# Substitutions in a minibinder against a Microvirga abasic site processing protein

The target, an abasic site processing protein from Microvirga (possibly one domain of it): MCGRIVQYRSPEDYAAALRLSEPDPGLSLRPATFNGAPGQDFLIVRQEGEGNEPVLCISQWGFAPDIAGDRKMSARLATAHAETVVTEGSFCAAYRYRRCLVPVDSFYEWKKLGPMGKQPHAVGMEDGRPFTLAGLWENWRGPEGAWLRTFAIVTITSNKLLAGINDRMPLIIDPQDRARWLSDEGHPGDLLRQHPSEGMARWLVSPEVNSLRNNGPSLLAPMAAAG

The starting design, a helical minibinder of 93 residues: DRLQRRLVRFLRRAYRELQRALRSASPRDRRDYEAALKALRNAIAFAAENPGPSTVRIIIRFFEAAAKSGRADLTARIFYRIRKRLRRFLKRS

Modelled complex:
Amino acid sequence: MCGRIVQYRSPEDYAAALRLSEPDPGLSLRPATFNGAPGQDFLIVRQEGEGNEPVLCISQWGFAPDIAGDRKMSARLATAHAETVVTEGSFCAAYRYRRCLVPVDSFYEWKKLGPMGKQPHAVGMEDGRPFTLAGLWENWRGPEGAWLRTFAIVTITSNKLLAGINDRMPLIIDPQDRARWLSDEGHPGDLLRQHPSEGMARWLVSPEVNSLRNNGPSLLAPMAAAG
Amino acid sequence: DRLQRRLVRFLRRAYRELQRALRSASPRDRRDYEAALKALRNAIAFAAENPGPSTVRIIIRFFEAAAKSGRADLTARIFYRIRKRLRRFLKRS
């Protein structure tokens, strides 16, 4: 289950990598993270209508369905399953109308080693380039009337590389498909497919990543398997 | 693989230099040096035990992350300096 992401570059670097217009200068105040978790703020890319350019903006990870009142504040959802997203009541409207891209440099997954043990792995592109995860976003009106933009990451059955760690992986949208994913196309279902393993890498990292207090580049240092 | 063995020697040299720097480091800086040494020791073991071109790429991306993040803390600056030397080293291969 995708529950940790790495978004360490500046908004300007992500905009250049994604061929977007120059980002709002205020986005530079977002702190970079090597250990991003649900509940935190991240850069996402969204497009409001096909006549407008896609833009970077800040959104909180932990999708809050649009529900009248404040009754469901605790029902935040970090992920949406691609296999059911078309019909799932919490996500189907966002899938049709409010898709986004989540730029990342890597993500982490934990491999279970038995009842008590788990081992973190980092995953990313072999050449180190940033890539985009498929996301769904929504505006949510909280109990005090304030608006909050939230998002979930779409997940899918793992490819061969990730299957050795976990049975789920984030859905990755290739550069040539980004415009369609962001468009007004109601159901781009052919894009709900796992990324091929070729060009991706995974490596063991220190269990220091388990604590959210750790948030430095050393978290990406590779480590050898025990014994 | 000859490149991988040279990479391991490069990383071990960097590790020894960093150990020497720790010996004269202020108390404030010790934690950052120790964190950098731990990460570098892990990377060395990884590089020694995992043959193949993907090993070199993973090592490079680790150092690139420090350089690209814009962080000013001492650990990030240490990795940035090692990354500059690593790029020169790789141009010779």

The site centred on the target's C-terminal stretch, from N215 to A225, where S218 offered a hydroxyl among largely nonpolar neighbours such as P217, P222 and M223. It also took in the target's aromatic Y8, F34 and W203 and acidic E126 and E208. The binder met this surface mainly with helices 2 and 3, helped by helix 4 and the loop before it.

All structures were computed, and each substitution's effect on binding was judged by calculation rather than experiment. Every round began from the best design so far, called the template.

Round 1. The helix 3 substitutions I58→R and R61→D were predicted to impair binding severely. In the template, I58 lay against target A201, W203 and P222, while R61 touched W203 and hydrogen-bonded to target S106 and the M125 backbone. The variant could not be placed reliably and was dropped. A charge in a nonpolar patch could have been responsible, as could an aspartate too short to reach arginine's partners.

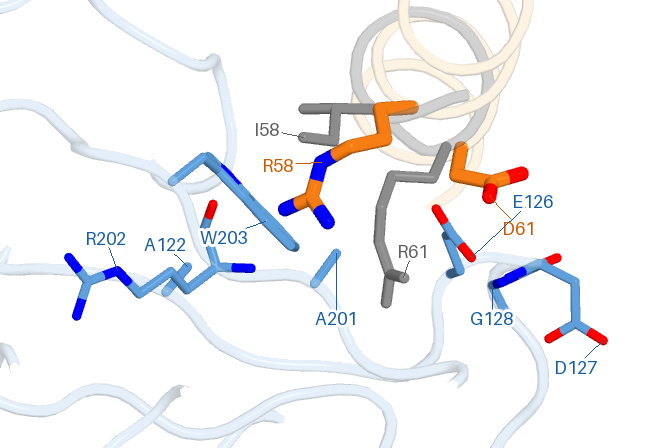
I58→R and R61→D laid onto the template's pose near target E126, A201 and W203, with old side chains gray, new ones orange and target residues blue. These views use one predicted model apiece and draw its polar contacts as dashes; the description keeps to bonds found in a majority of the models.

Round 2. A43→M in helix 2 and R57→K in helix 3 were together predicted to be neutral, so the template stayed. Methionine still touched target P222 but lacked alanine's backbone hydrogen bond to it. Lysine turned an existing contact with target E126 into a salt bridge. The gain and loss may have cancelled, or both may have mattered little.

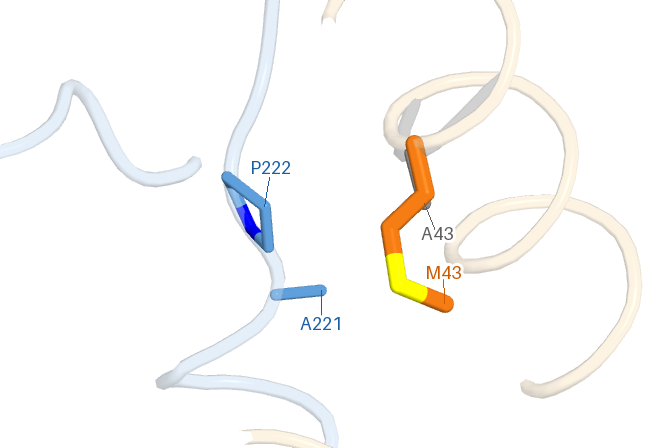
A43→M beside target A221 and P222.

Round 3. With A45→F and F46→M in helix 2, the design ranked far worse and was discarded. F46 had rested on target P222 and M223, whereas A45 only grazed target A224. No dependable model of the new complex emerged, so either the lost ring at 46 or the added bulk at 45 might have been the cause.

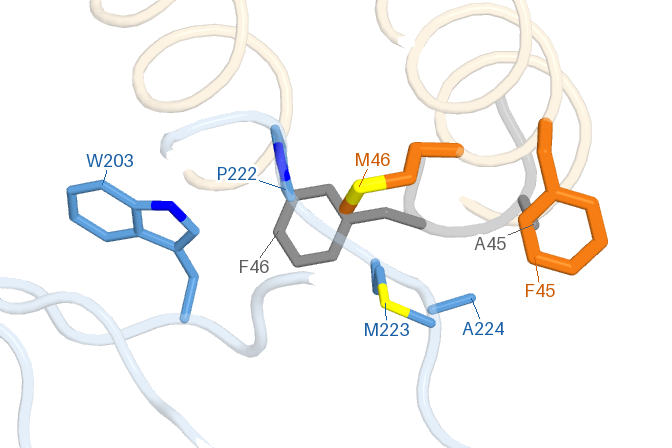
A45→F and F46→M near target W203, P222, M223 and A224.

Round 4. K68→I in helix 3 was far inferior by the score and was not kept. Isoleucine preserved the contact with target Y8 and removed a positive charge near target R9, which might have seemed helpful. However, helix 2 lost its salt bridge to target E208, its backbone hydrogen bond to P222 and the contact between binder N42 and target M223. The cost may have come from a shift in how the whole binder sat.

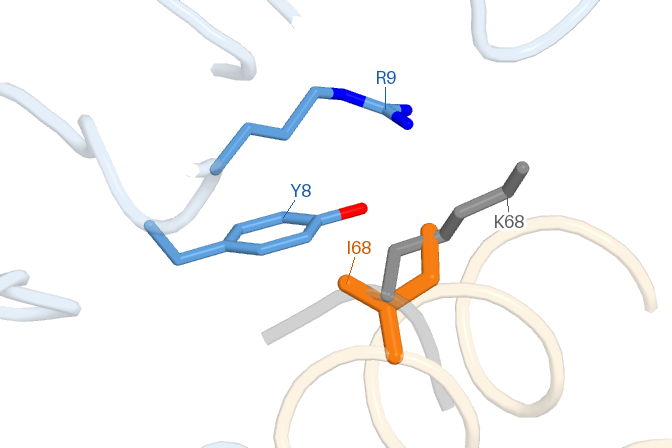
K68→I beside target Y8 and R9.

Round 5. A35→E in helix 2 was predicted to improve binding. Alanine had made no lasting contact, but the longer glutamate reached target S218 and hydrogen-bonded to it. Binder F79 also gained contact with target P217, while binder R61 lost touch with target G124. Supplying an acceptor for the serine probably explained the benefit, and this variant became the template.

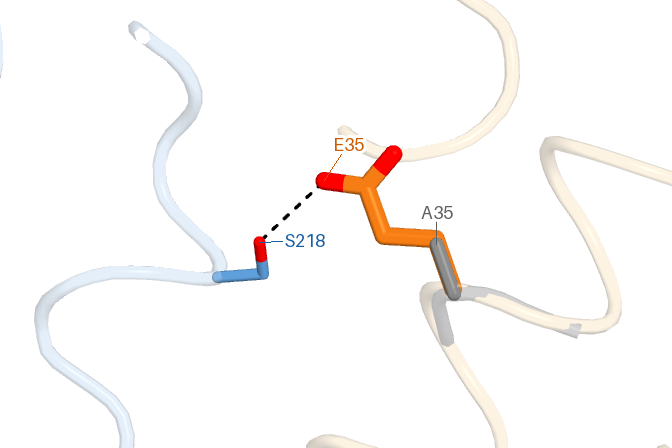
A35→E beside target S218.

Round 6. K68→I, now alongside E35, ranked worse than the template and was set aside. Isoleucine touched target Y8 and R9, but binder R61 lost its hydrogen bond to target S106, and binder A65 parted from target F34. In both backgrounds the losses lay elsewhere, suggesting that a β-branched residue here disturbed the wider fit.

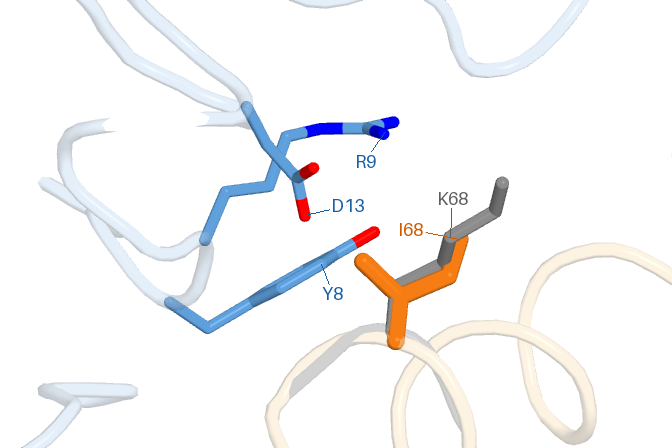
K68→I with target Y8, R9 and D13.

Round 7. S54→K and F62→T, both in helix 3, were predicted to be highly deleterious and were dropped. Lysine formed a salt bridge with target E126, which serine had only brushed. F62 had covered target L220, A221 and P222, whereas threonine touched A221 and hydrogen-bonded to the L220 backbone. Binder A43 also lost its hold on P222. The new polar bonds apparently could not replace a large hydrophobic ring, though neither substitution was tested alone.

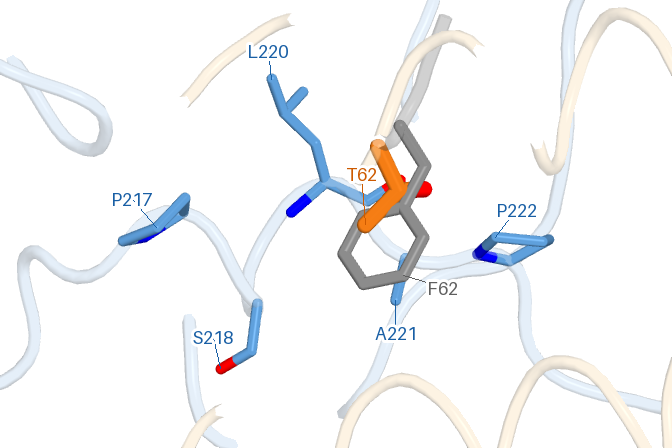
F62→T among target L220, A221 and P222.

Round 8. S93→A, at the binder's C-terminus, was predicted to be tolerated. Neither residue engaged the target steadily, consistent with the essentially unchanged ranking. The template kept its serine.

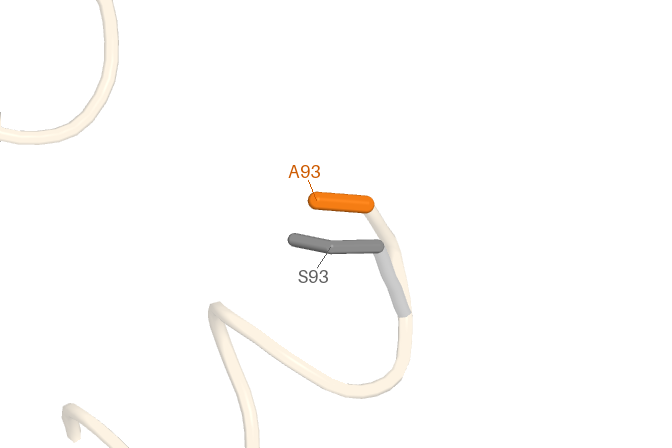
S93→A, with no target residue near enough to be drawn.

Round 9. A65→L in helix 3 was predicted to be very damaging and was rejected. The alanine methyl had nestled against target Y8 and F34, and with leucine the binder found no convincing placement. Although leucine often suits aromatic neighbours, this spot probably had too little room.

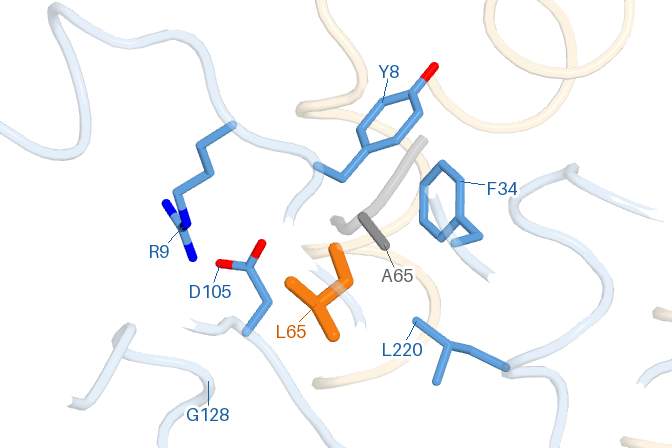
A65→L near target Y8, F34 and L220.

Round 10. R71→A, in the loop after helix 3, ranked far worse, so arginine stayed. Its long side chain had lain along target F34 and P217 and hydrogen-bonded to the N215 backbone. Alanine did none of this, and binder A65, S69 and F79 lost contacts too, suggesting that R71 anchored this end of the interface.

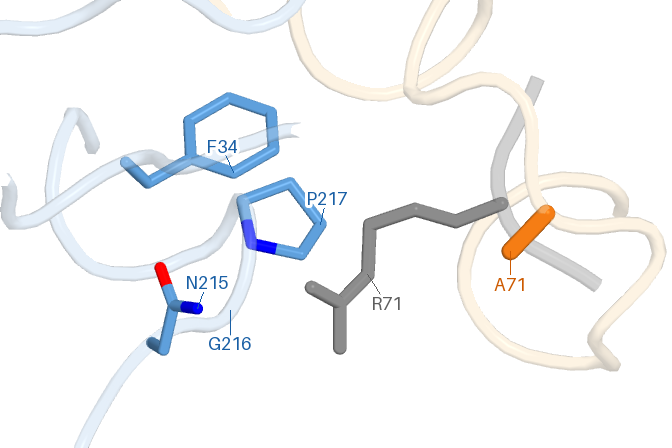
R71→A near target F34, N215 and P217.

Round 11. The helix 2 pair N42→L and E49→Q was far inferior by the score and went no further. N42 had contacted target M223, and E49 target A224. The variant gave no trustworthy arrangement, and the old contacts did not explain why, since leucine would ordinarily suit a methionine neighbour.

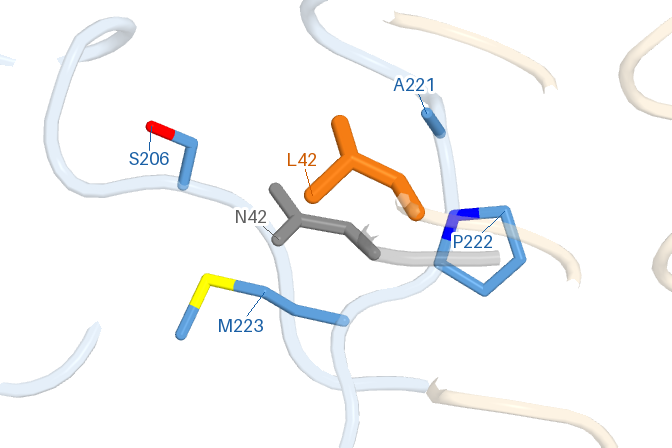
N42→L near target S206, P222 and M223.

Round 12. A39→G in helix 2 was predicted to impair binding greatly and was not adopted. Alanine had sat against target S218, while glycine only skimmed S218 and A221. Some contacts appeared elsewhere, but others vanished, including the backbone hydrogen bond between binder A43 and target P222. Removing the methyl may have loosened both the packing and the helix.

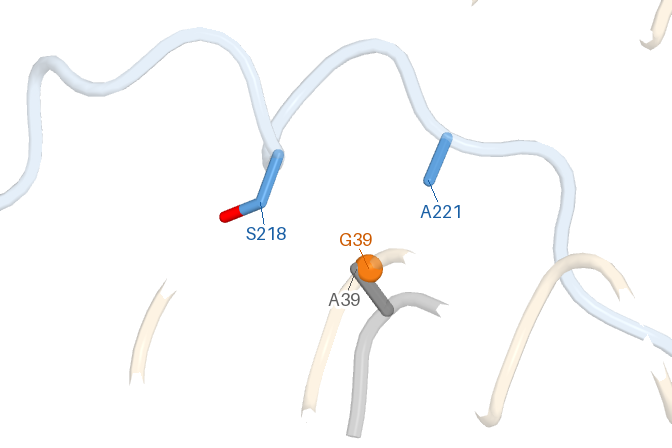
A39→G beside target S218 and A221.

Round 13. Combining N42→L in helix 2 with S69→G in helix 3 ranked far worse, leaving the template unchanged. N42 had met target M223, and S69 target Y8 and F34, but the new complex could not be modelled with confidence. The echo of round 11 cast suspicion on L42, although glycine could also have destabilised helix 3.

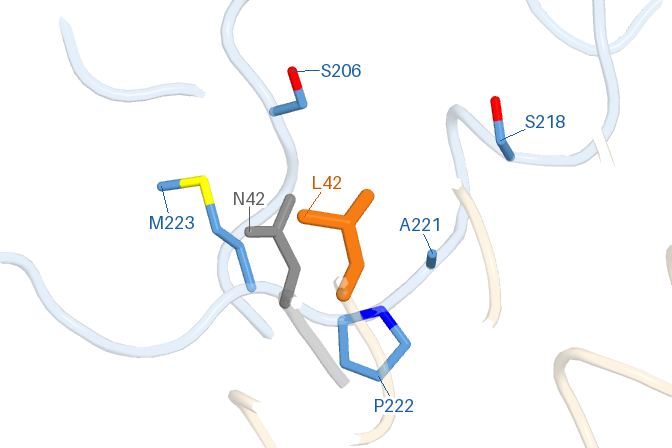
N42→L with target S218, A221, P222 and M223.

Round 14. A43→T in helix 2 and F79→Y in helix 4 were predicted to be advantageous, and both entered the template. Threonine preserved alanine's packing and backbone hydrogen bond with target P222. Tyrosine kept the ring against target P217 and S218 and added a hydrogen bond to S218, though binder A39 lost its contact there. The new bond was the likeliest source of the gain, but the two substitutions were never separated.

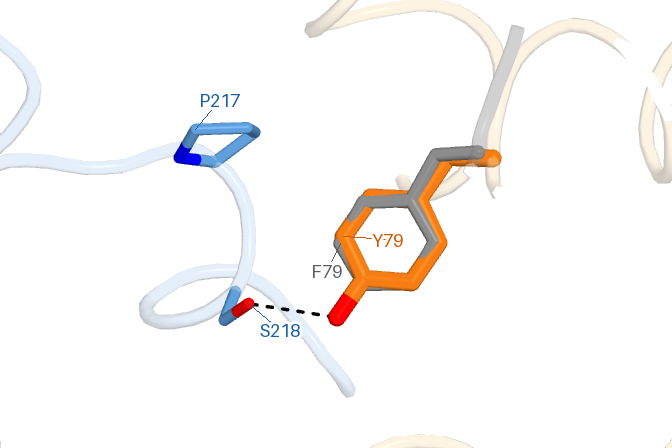
F79→Y beside target P217 and S218.

Round 15. A65→S and S69→A in helix 3 were predicted to be strongly deleterious and were discarded. Both original residues had touched target Y8 and F34. The new S65 scarcely reached target Y8 and L220, while A69 met target F34 and P217. Binder R71 lost its bond to target N215 and, like binder A66, its contact with P217. Even among small residues, the position of a hydroxyl seemed to matter.

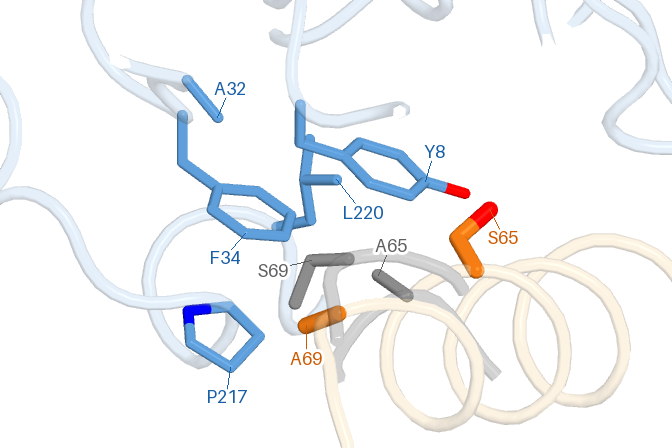
A65→S and S69→A near target Y8, F34, P217 and L220.

Round 16. K38→E in helix 2 ranked about level with the template, which was retained. The salt bridge to target E208 disappeared, and glutamate found no steady partner. That ion pair probably contributed little, as is common when charges are exposed to water.

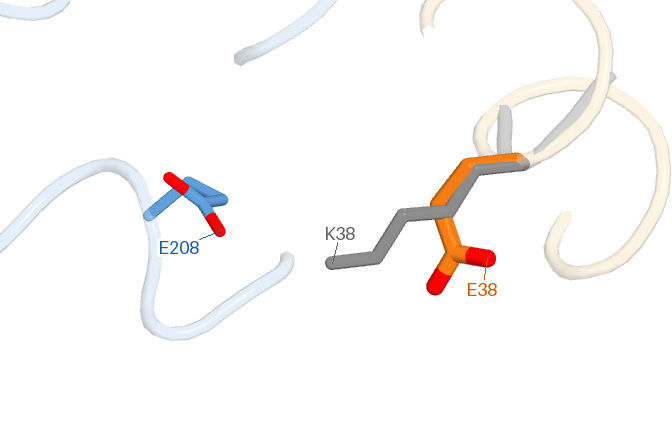
K38→E near target E208.

The best design came from round 14. It carried A35→E, A43→T and F79→Y, had a confidently predicted interface and ranked far better than the start.

Its sequence: DRLQRRLVRFLRRAYRELQRALRSASPRDRRDYEEALKALRNTIAFAAENPGPSTVRIIIRFFEAAAKSGRADLTARIYYRIRKRLRRFLKRS

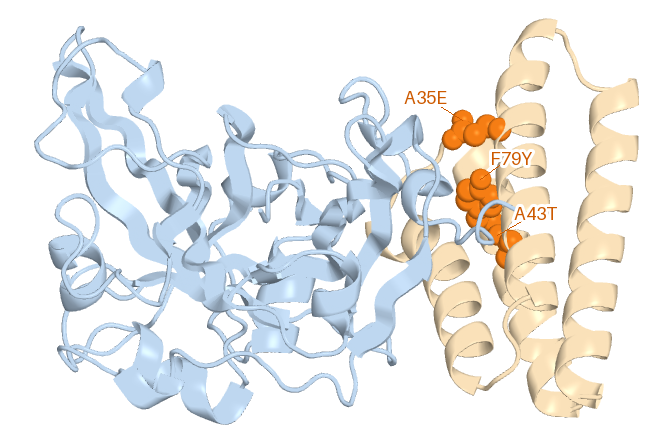
The final complex, with the target pale blue, the binder pale orange and side chains that differ from the start shown as orange spheres.

Overall, the predictions favored a binder that covered target W203 and L220 to M223 with large hydrophobic side chains, here F46, I58 and F62, although each was changed only as part of a pair. They favored small residues where the helices approached closely: alanine at binder positions 39 and 65, and probably serine at 69. Around this core, the preferred binder offered hydrogen bonds from R61 to target S106 and M125, from R71 to target N215, and from E35 and Y79 to target S218. Lysine was preferred over isoleucine at binder position 68, while positions 38, 43, 57 and 93 appeared more forgiving.

The predictions argued against bulk at binder position 65, glycine at 39, trimming R71 to alanine and, less certainly, leucine at 42. They also disfavored designs that traded the hydrophobic core for charged or polar groups, even when those groups found partners.